The target is a VOC family protein from an unclassified Salinibacterium. Its binding site is a stretch of strands bearing both hydrophobic and charged side chains, bordered by loops rich in glycine and proline.

Target sequence: MKTNPYLSFRDNAREALTYYQSVFGGTTEIHTFADFNASEDPDEQEWVMHGQLESPAGITLMMADTPKTQEYAPGGPMSISIAGFLSEKAAIENYWDKLCDGGRIDMPLERAEWGGIFGMVLDRYSVNWIVSISDDNETR

The binder is an antibody Fv, which starts as: VH: QVQLVQSGAEVKKPGSSVKVSCKASGYTFTSSVISWVRQAPGQGLEWIGGIFPQYNYANYNAKFQGRVTITVDKSTTTAYMELSSLRSEDTAVYFCARDPWFSPPDNTGVWGQGTTVTVSS VL: DIQMTQSPSSLSASVGDRVTITCKASQSVGIYLAWYQQKPGKAPKFLIYAADYLQSGVPDRFSGSGSGTDFTLTISSLQPEDFATYFCQQDFYYPLTFGQGTKLEIK

Predicted structure:
């Protein structure tokens, strides 16, 4: 049993998924509303009913566009946390740099006063990322 | 029922400081960014800075560099903006605002009623 | 800093008219654009964030559009309570910056 982020978009999940593939690498899978006869609205036929990214590092992101019959509001309470150890610092810093490209850095990825390395970025697709690097060994 | 209620009007002399409070209610205080914005008489709006209450971390407009400090008191759900070395051009109405981007569950932005700060000799 | 330029600076219109206000950013801000309404002596009110998403309680005669550098606020049929000053704001680059405002007056 595991949990995965499931991101909701108005109508641009395909572009977002391609972007996250460029950040994390890996493979993507897209199923449209047309593929499943899940909408009669011609505008929604090519919208993403389910999209998924699997990265080499084991990051899974799932996402979909929101049909017009459902309410959609950008933003919200959720952030995605990328947390690792010093042994993963170079990889995490590379993800951070790519997430910041076209994003707004709310807290730079630096030593936090409570310990460890911590940063926050709002990316170009309105997703909040929290990135942390622990000083601890990979025993967790 | 989300509300931001600000402290009352201030009359200050040049060179002094002012601290404006912004009491939040009707939502989880640490879940939203609080911004500070001012409006000089007959002028547009100017962003001063904003704070992430959960992290006690503030971003500032460099225009106010060294003169502004934004803080929060989580126990009273109150944000503060302190502006020092006041000049006559700091005369303005100062507003706090809840950012709609980080305003769960309804993503509703709200402004405080404003605090008039007058700087005169 | 990102310059936000509104057009027009003011306009006169009658109840029932369709009104369009534009906002141009000096560089792309994606969809991070908000619209505000302010009446004299009052705090601004949020109308729209994310370029086209209406705030709760805002009438559907208000709509927003655009992305990148060019944004539009439209009021489809003016009501008496809509006469106010309107501001755009980008929320992508620090410092956050506002347009100079558009004053909408009754004709």
């Amino acid at each position: 049993m595991k949990t995965n982020p499931y991101l909701s978009f108005r109508d641009n999940a395909r572009e977002a998924l391609t972007y996250y593939q460029s950040v994390f690498g890996g493979t993507t899978e897209i199923h449209t509303f047309a593929d499943f006869n899940a909408s009669e609205d011609p505008d929604e036929q090519e919208w993403v009913m389910h999209g998924q990214l699997e990265s080499p590092a084991g990051i899974t992101l799932m996402m979909a566009d929101t049909p017009k019959t459902q309410e959609y509001a950008p933003g919200g309470p959720m952030s995605i946390s990328i947390a690792g150890f010093l042994s993963e610092k170079a990889a995490i810093e590379n993800y951070w740099d790519k997430l910041c490209d076209g994003g707004r850095i709310d807290m730079p990825l630096e030593r936090a006063e409570w310990g460890g390395i911590f940063g926050m970025v709002l990316d170009r697709y309105s997703v909040n990322w929290i990135v942390s690097i622990s000083d601890d060994n990979e025993t967790r | 029922q989300v509300q931001l209620v600000q402290s009352g009007a201030e009359v200050k002399k040049p060179g002094s400081s002012v601290k404006v409070s912004c009491k939040a209610s009707g939502y989880t205080f640490t879940s939203s960014v609080i911004s500070w914005v001012r409006q000089a008489p007959g002028q547009g709006l100017e962003w001063i800075g904003g704070i992430f209450p959960q992290y006690n971390y503030a971003n500032y407009n460099a225009k106010f560099q060294g003169r502004v400090t934004i803080t929060v008191d989580k126990s009273t759900t109150t944000a503060y903006m302190e502006l020092s070395s006041l000049r006559s051009e700091d005369t303005a109405v100062y507003f706090c605002a809840r950012d709609p981007w980080f305003s769960p569950p309804d993503n509703t932005g709200v402004w405080g009623q404003g605090t008039t700060v007058t700087v005169s000799s | 800093d990102i310059q936000m330029t509104q057009s027009p600076s003011s306009l006169s219109a009658s109840v029932g008219d369709r009104v369009t206000i534009t906002c141009k950013a000096s560089q792309s801000v994606g969809i991070y654009l908000a619209w505000y309404q302010q009446k004299p002596g009052k705090a601004p009110k949020f109308l729209i964030y994310a370029a086209d998403y209406l705030q709760s309680g805002v009438p559907d005669r208000f709509s927003g559009s655009g992305s990148g550098t060019d944004f539009t606020l439209t009021i489809s049929s003016l009501q008496p309570e809509d006469f106010a000053t309107y501001f755009c704001q980008q929320d992508f680059y620090y410092p956050l910056t506002f347009g100079q405002g558009t004053k909408l007056e009754i004709k």

Numbering runs sequentially along each chain, not by an antibody scheme. Binder residues are marked VH or VL, and unmarked residues are the target's. Every structure and outcome here is computed, with nothing measured in a lab. Each round is compared with the parent sequence, the best design up to that point.

## Round 1: Two tryptophans

VH Asn107 grazes the Ala73–Gly76 loop, while VL Tyr32 rests on Leu122 and hydrogen-bonds to Asp123 and Ser126. Is a variant with VH Asn107→Trp and VL Tyr32→Trp predicted to bind better, worse or the same?

About the same, and the parent sequence stays. VH Trp107 lies against Gly76 and Pro77, and VL Trp32 keeps the Leu122 contact and a bond to Ser126. New packing may be offset by lost backbone bonds and by VH Phe102 leaving Asn128.

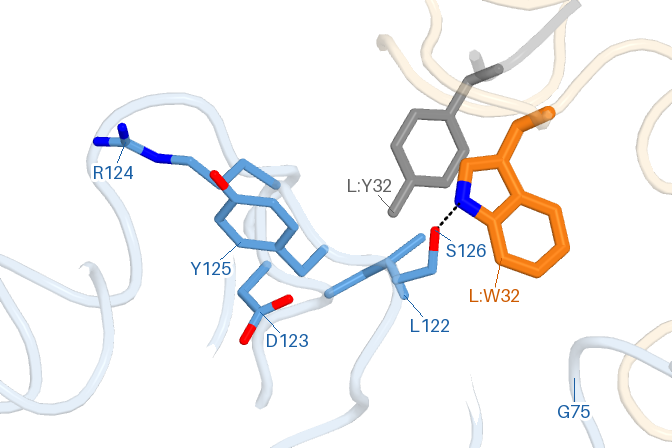
VL Tyr32→Trp beside Leu122, Asp123 and Ser126, with the old side chain gray, the new one orange and target residues blue. These views use one predicted model apiece and draw its polar contacts as dashes; only those that persist from model to model count as bonds in the text.

## Round 2: VH positions 52 and 57

In CDR-H2, VH Phe52 contacts Asp106 and Met120, and VH Tyr57 covers Met107 and Pro108. Is VH Phe52→Asn with VH Tyr57→Val deleterious to predicted binding?

Yes, severely. No reliable pose emerges, but the smaller side chains probably cannot cover the methionines as the rings do.

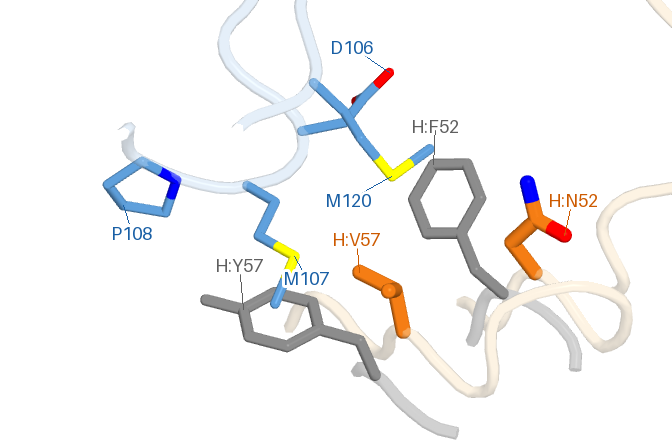
VH Phe52→Asn and VH Tyr57→Val near Asp106, Met107, Pro108 and Met120.

## Round 3: A hydroxyl in CDR-L1

VL Tyr32 hydrogen-bonds to Ser126 and the Asp123 backbone. Does VL Tyr32→Phe, which removes only its hydroxyl, do anything to modelled binding?

Yes, it weakens it. The pose is uncertain, but in this parent sequence the position seems to benefit from a hydrogen-bonding group, which tyrosine and tryptophan both have.

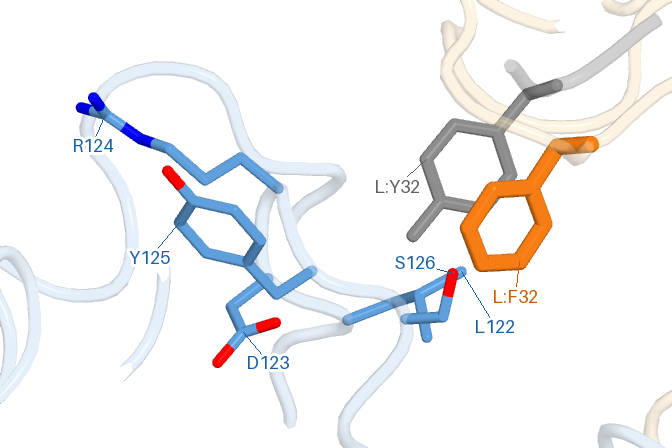
VL Tyr32→Phe beside the Leu122–Ser126 segment.

## Round 4: VH position 55

VH Tyr55 nestles among Met107, Trp114, Phe118 and Met120. After VH Tyr55→Thr, is the binder expected to attach better?

No, far less well. The variant cannot be placed with confidence, though threonine is probably too short and polar for this hydrophobic patch.

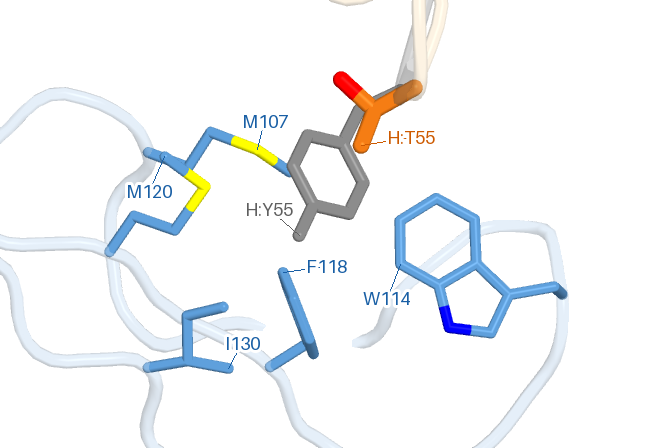
VH Tyr55→Thr, overlaid on the parent pose, near Met107, Trp114, Phe118 and Met120.

## Round 5: VH 107 and VL 94

VH Asn107 skims the Ala73–Gly76 loop, and VL Tyr94 in CDR-L3 leans on Arg104 and hydrogen-bonds to Asp106. What is the computed verdict on VH Asn107→His with VL Tyr94→Trp?

Unfavorable: much weaker predicted binding, with no dependable pose. A bulkier ring may disrupt the Asp106 bond, but the histidine could share the blame.

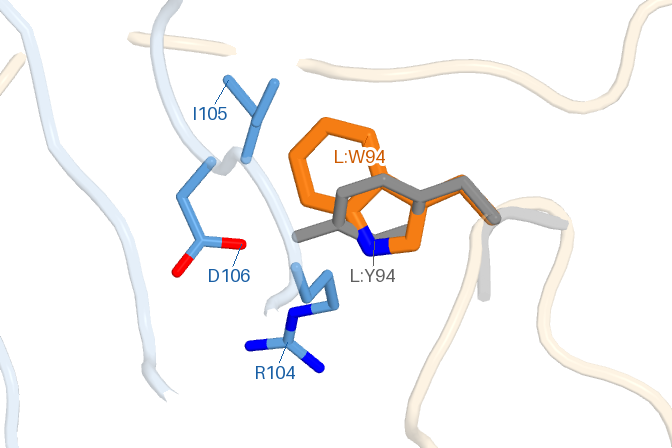
VL Tyr94→Trp, overlaid on the parent pose, beside Arg104, Ile105 and Asp106.

## Round 6: VH positions 52 and 104

VH Phe52 sits against Asp106 and Met120, and VH Pro104 in CDR-H3 meets Pro77. Say we introduce VH Phe52→Lys and VH Pro104→Ile: gain, loss or no real change in predicted binding?

A large loss, and the new contacts are unclear. Lysine might pair with Asp106, yet it probably replaces the ring's packing poorly. Removing proline may also loosen CDR-H3.

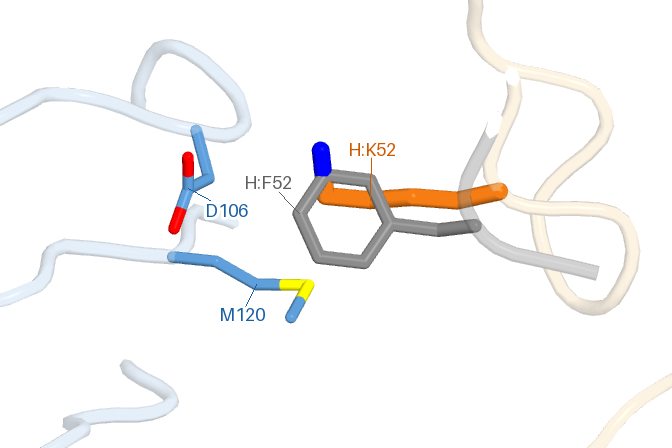
VH Phe52→Lys near Asp106 and Met120.

## Round 7: VH 57 and VL 96

VH Tyr57 lies over Met107 and Pro108, while VL Leu96 only just reaches Arg104. Is VH Tyr57→Trp with VL Leu96→Trp predicted to bind better than, worse than or the same as the parent sequence?

Far worse. Either tryptophan may be too large for its space, though without a trustworthy pose that remains a guess.

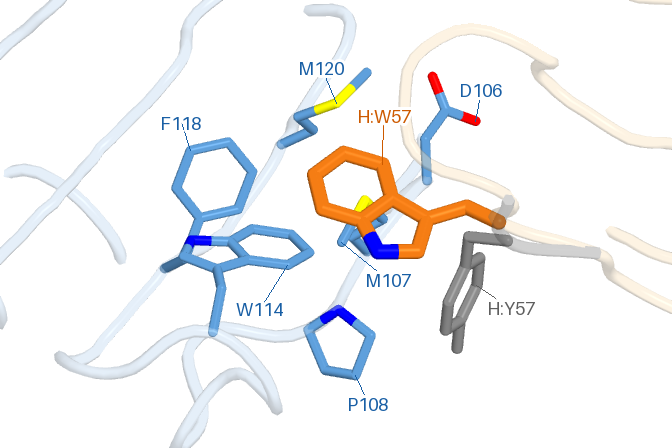
VH Tyr57→Trp, overlaid on the parent pose, near Asp106, Met107 and Pro108.

## Round 8: Two valines

VH Tyr55 occupies the patch around Phe118, and VL Tyr94 spans Arg104 and Asp106. Is VH Tyr55→Val with VL Tyr94→Val deleterious to modelled binding?

Yes, strongly, and no convincing pose results. Valine is hydrophobic but probably lacks the reach for either site, and its side chain cannot hydrogen-bond to Asp106.

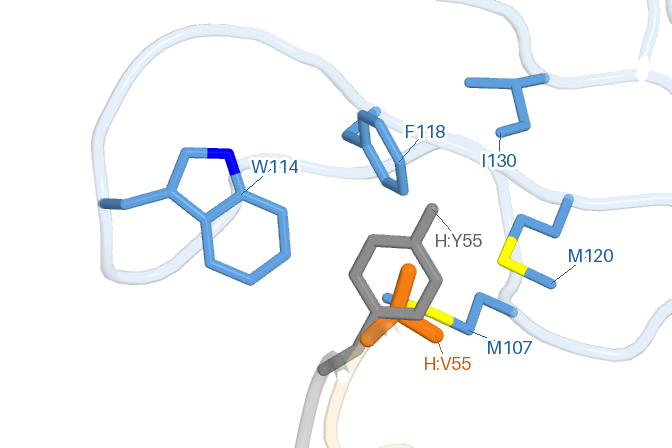
VH Tyr55→Val, overlaid on the parent pose, among Met107, Trp114, Phe118 and Met120.

## Round 9: Trading hydroxyls

VH Phe102 touches Asn128, and VL Tyr32 bonds to Asp123 and Ser126. Does VH Phe102→Tyr with VL Tyr32→Phe affect predicted binding at all?

Yes, it weakens it, leaving the pose in doubt. The VL substitution already does harm alone in this background, so the result says little about VH Tyr102 except that it offers no rescue.

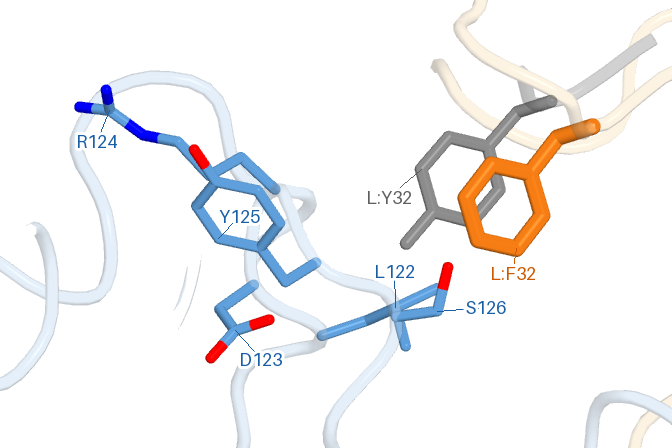
VL Tyr32→Phe next to Leu122, Asp123 and Ser126.

## Round 10: VL position 96

VL Leu96, in CDR-L3, makes only glancing contact with Arg104. After VL Leu96→Phe, is the binder expected to attach better than before?

Yes, and this variant becomes the parent sequence. VL Phe96 packs against Arg104, probably because the longer, flat side chain closes a gap. Aromatic faces also suit arginine's positively charged guanidinium group.

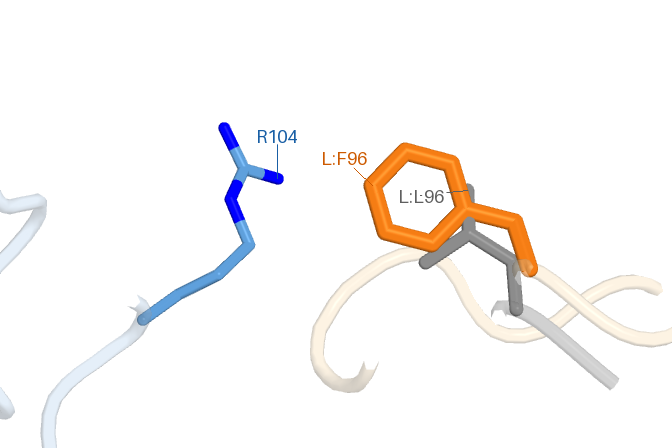
VL Leu96→Phe beside Arg104.

## Round 11: VL positions 32 and 53

VL Tyr32 now contacts Leu122 and bonds to Ser126, while VL Tyr53 in CDR-L2 rests on Ala73 and Pro74. What is the verdict on VL Tyr32→Phe with VL Tyr53→Lys?

Unfavorable: far weaker predicted binding, without a reliable pose. Beyond the missing hydroxyl, a flexible, charged lysine probably covers Pro74 less well than a ring does.

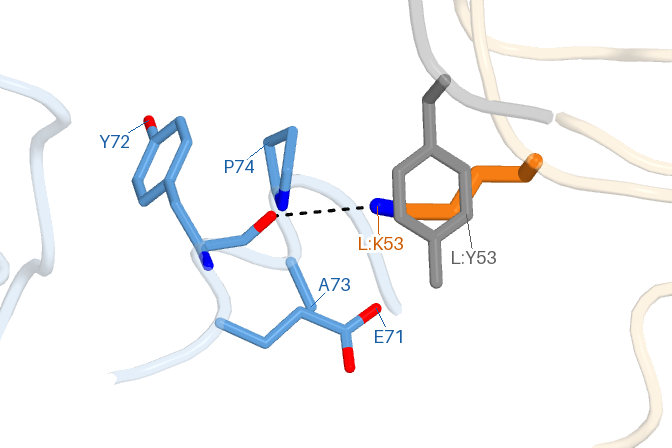
VL Tyr53→Lys near Glu71, Tyr72, Ala73 and Pro74.

## Round 12: VL positions 30 and 92

VL Gly30 has no consistent target contact, and VL Phe92 lies along Gly102, Gly103 and Arg104. Say we make VL Gly30→Asn and VL Phe92→Arg: gain, loss or no real change in computed binding?

A gain, and both join the parent sequence. VL Asn30 hydrogen-bonds to the Gly102 backbone, while VL Arg92 rests on Gly102 and bonds to the Gly103 backbone. VH Asn107 also gains a bond to Gly76. Glycines leave their backbone accessible, which may favor polar partners, but neither substitution can be credited separately.

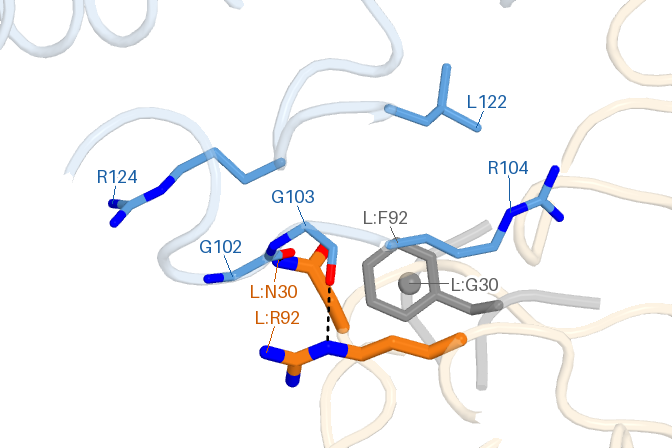
VL Gly30→Asn and VL Phe92→Arg around Gly102, Gly103 and Arg104.

## Round 13: VL positions 31 and 53

VL Ile31 brushes Arg124 and Ser126, and VL Tyr53 contacts Tyr72 and Pro74. Is VL Ile31→Tyr with VL Tyr53→Phe better, worse or the same for predicted binding?

Worse. VL Phe53 spreads along Glu71–Pro74, but VL Tyr31 merely grazes Arg10. Despite some new contacts elsewhere, VH Trp101 loses its backbone bond to Gly76 and its packing against Leu122 and Ser126, which may outweigh them.

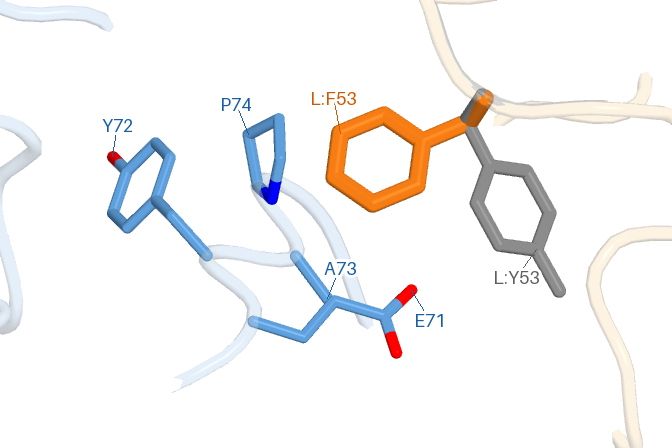
VL Tyr53→Phe along Glu71–Pro74, with the parent binder overlaid on the new pose.

## Round 14: Methionine in CDR-H2

VH Tyr55 presses against Met107, Phe118 and Met120. Is VH Tyr55→Met deleterious to modelled binding?

Yes. VH Met55 reaches Met107, Trp114 and Phe118 but gives up Met120, and a new salt bridge from VH Asp99 to Arg104 does not compensate. Together with the threonine and valine variants, this suggests that the patch prefers a broad ring.

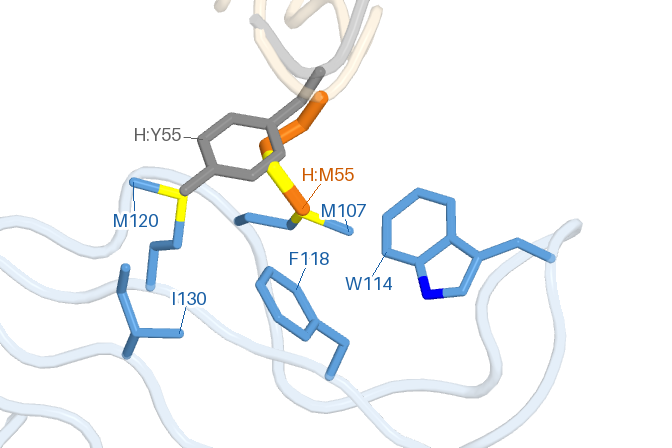
VH Tyr55→Met among Met107, Trp114, Phe118 and Met120.

## Round 15: VH 33 and VL 32

VH Val33 in CDR-H1 makes no lasting contact, while VL Tyr32 now lies against Gly103 and Leu122 and bonds to the backbone of Leu122 and Asp123. Does VH Val33→Gln with VL Tyr32→Phe do anything to predicted binding?

Yes, it strengthens it, and both are kept. VH Gln33 lightly touches Arg104, and VL Phe32 packs against Gly103, Arg104 and Leu122. VH Asp99 forms a salt bridge with Arg104, and VH Phe102 gains contact with Leu122 and a backbone bond to Gly75, although VH Trp101 and VH Asn107 lose their bonds to Gly76.

The same VL substitution is harmful in round 3. The glutamine, the substitutions kept since then, or both may make the hydroxyl dispensable.

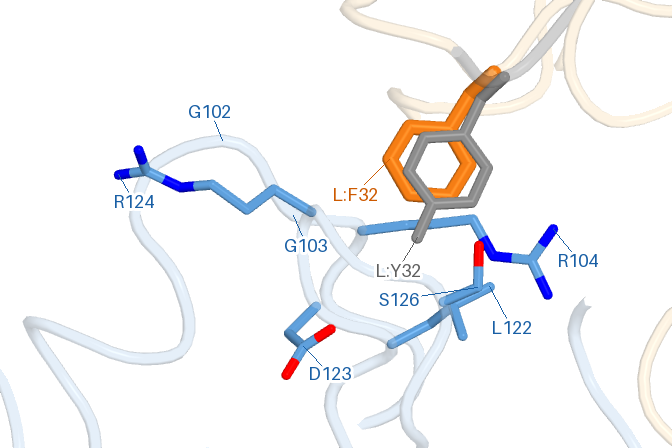
VL Tyr32→Phe near Gly103, Arg104, Leu122 and Asp123.

## What the predictions favor

The best design carries VH Val33→Gln with VL Gly30→Asn, VL Tyr32→Phe, VL Phe92→Arg and VL Leu96→Phe. It is predicted to bind far better than the start, with moderate confidence in its modelled interface.

Its sequence is: VH: QVQLVQSGAEVKKPGSSVKVSCKASGYTFTSSQISWVRQAPGQGLEWIGGIFPQYNYANYNAKFQGRVTITVDKSTTTAYMELSSLRSEDTAVYFCARDPWFSPPDNTGVWGQGTTVTVSS VL: DIQMTQSPSSLSASVGDRVTITCKASQSVNIFLAWYQQKPGKAPKFLIYAADYLQSGVPDRFSGSGSGTDFTLTISSLQPEDFATYFCQQDRYYPFTFGQGTKLEIK

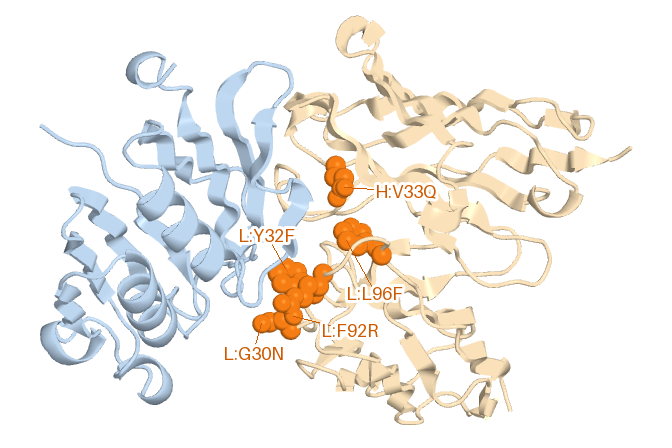
The whole final complex, with the target pale blue, the binder pale orange and side chains that differ from the start as orange spheres.

Over Met107, Phe118 and Met120, the predictions favor aromatic rings: most clearly VH Tyr55, and also VH Phe52 and VH Tyr57, whose evidence comes only from paired substitutions. Around Arg104 they favor rings and acids together, with VL Phe96 and VL Phe32 packing against it while VH Asp99 and VL Asp91 form salt bridges. Nearby, VL Tyr94 and VH Asn59 hydrogen-bond to Asp106.

At the loops, the favored design offers polar VL Asn30 and VL Arg92 to the Gly102–Gly103 backbone, and surrounds Pro74 with VH Trp101, VL Tyr49 and VL Tyr53.

The predictions disfavor replacing the CDR-H2 rings with small, flexible or charged side chains. Variants with lysine at VL 53, valine at VL 94, or tryptophan at VH 57, VL 94 or VL 96 also fare poorly, though each carries another substitution. At VL 32, the favored ring appears to depend on the rest of the binder, so it is best judged in the sequence that will carry it.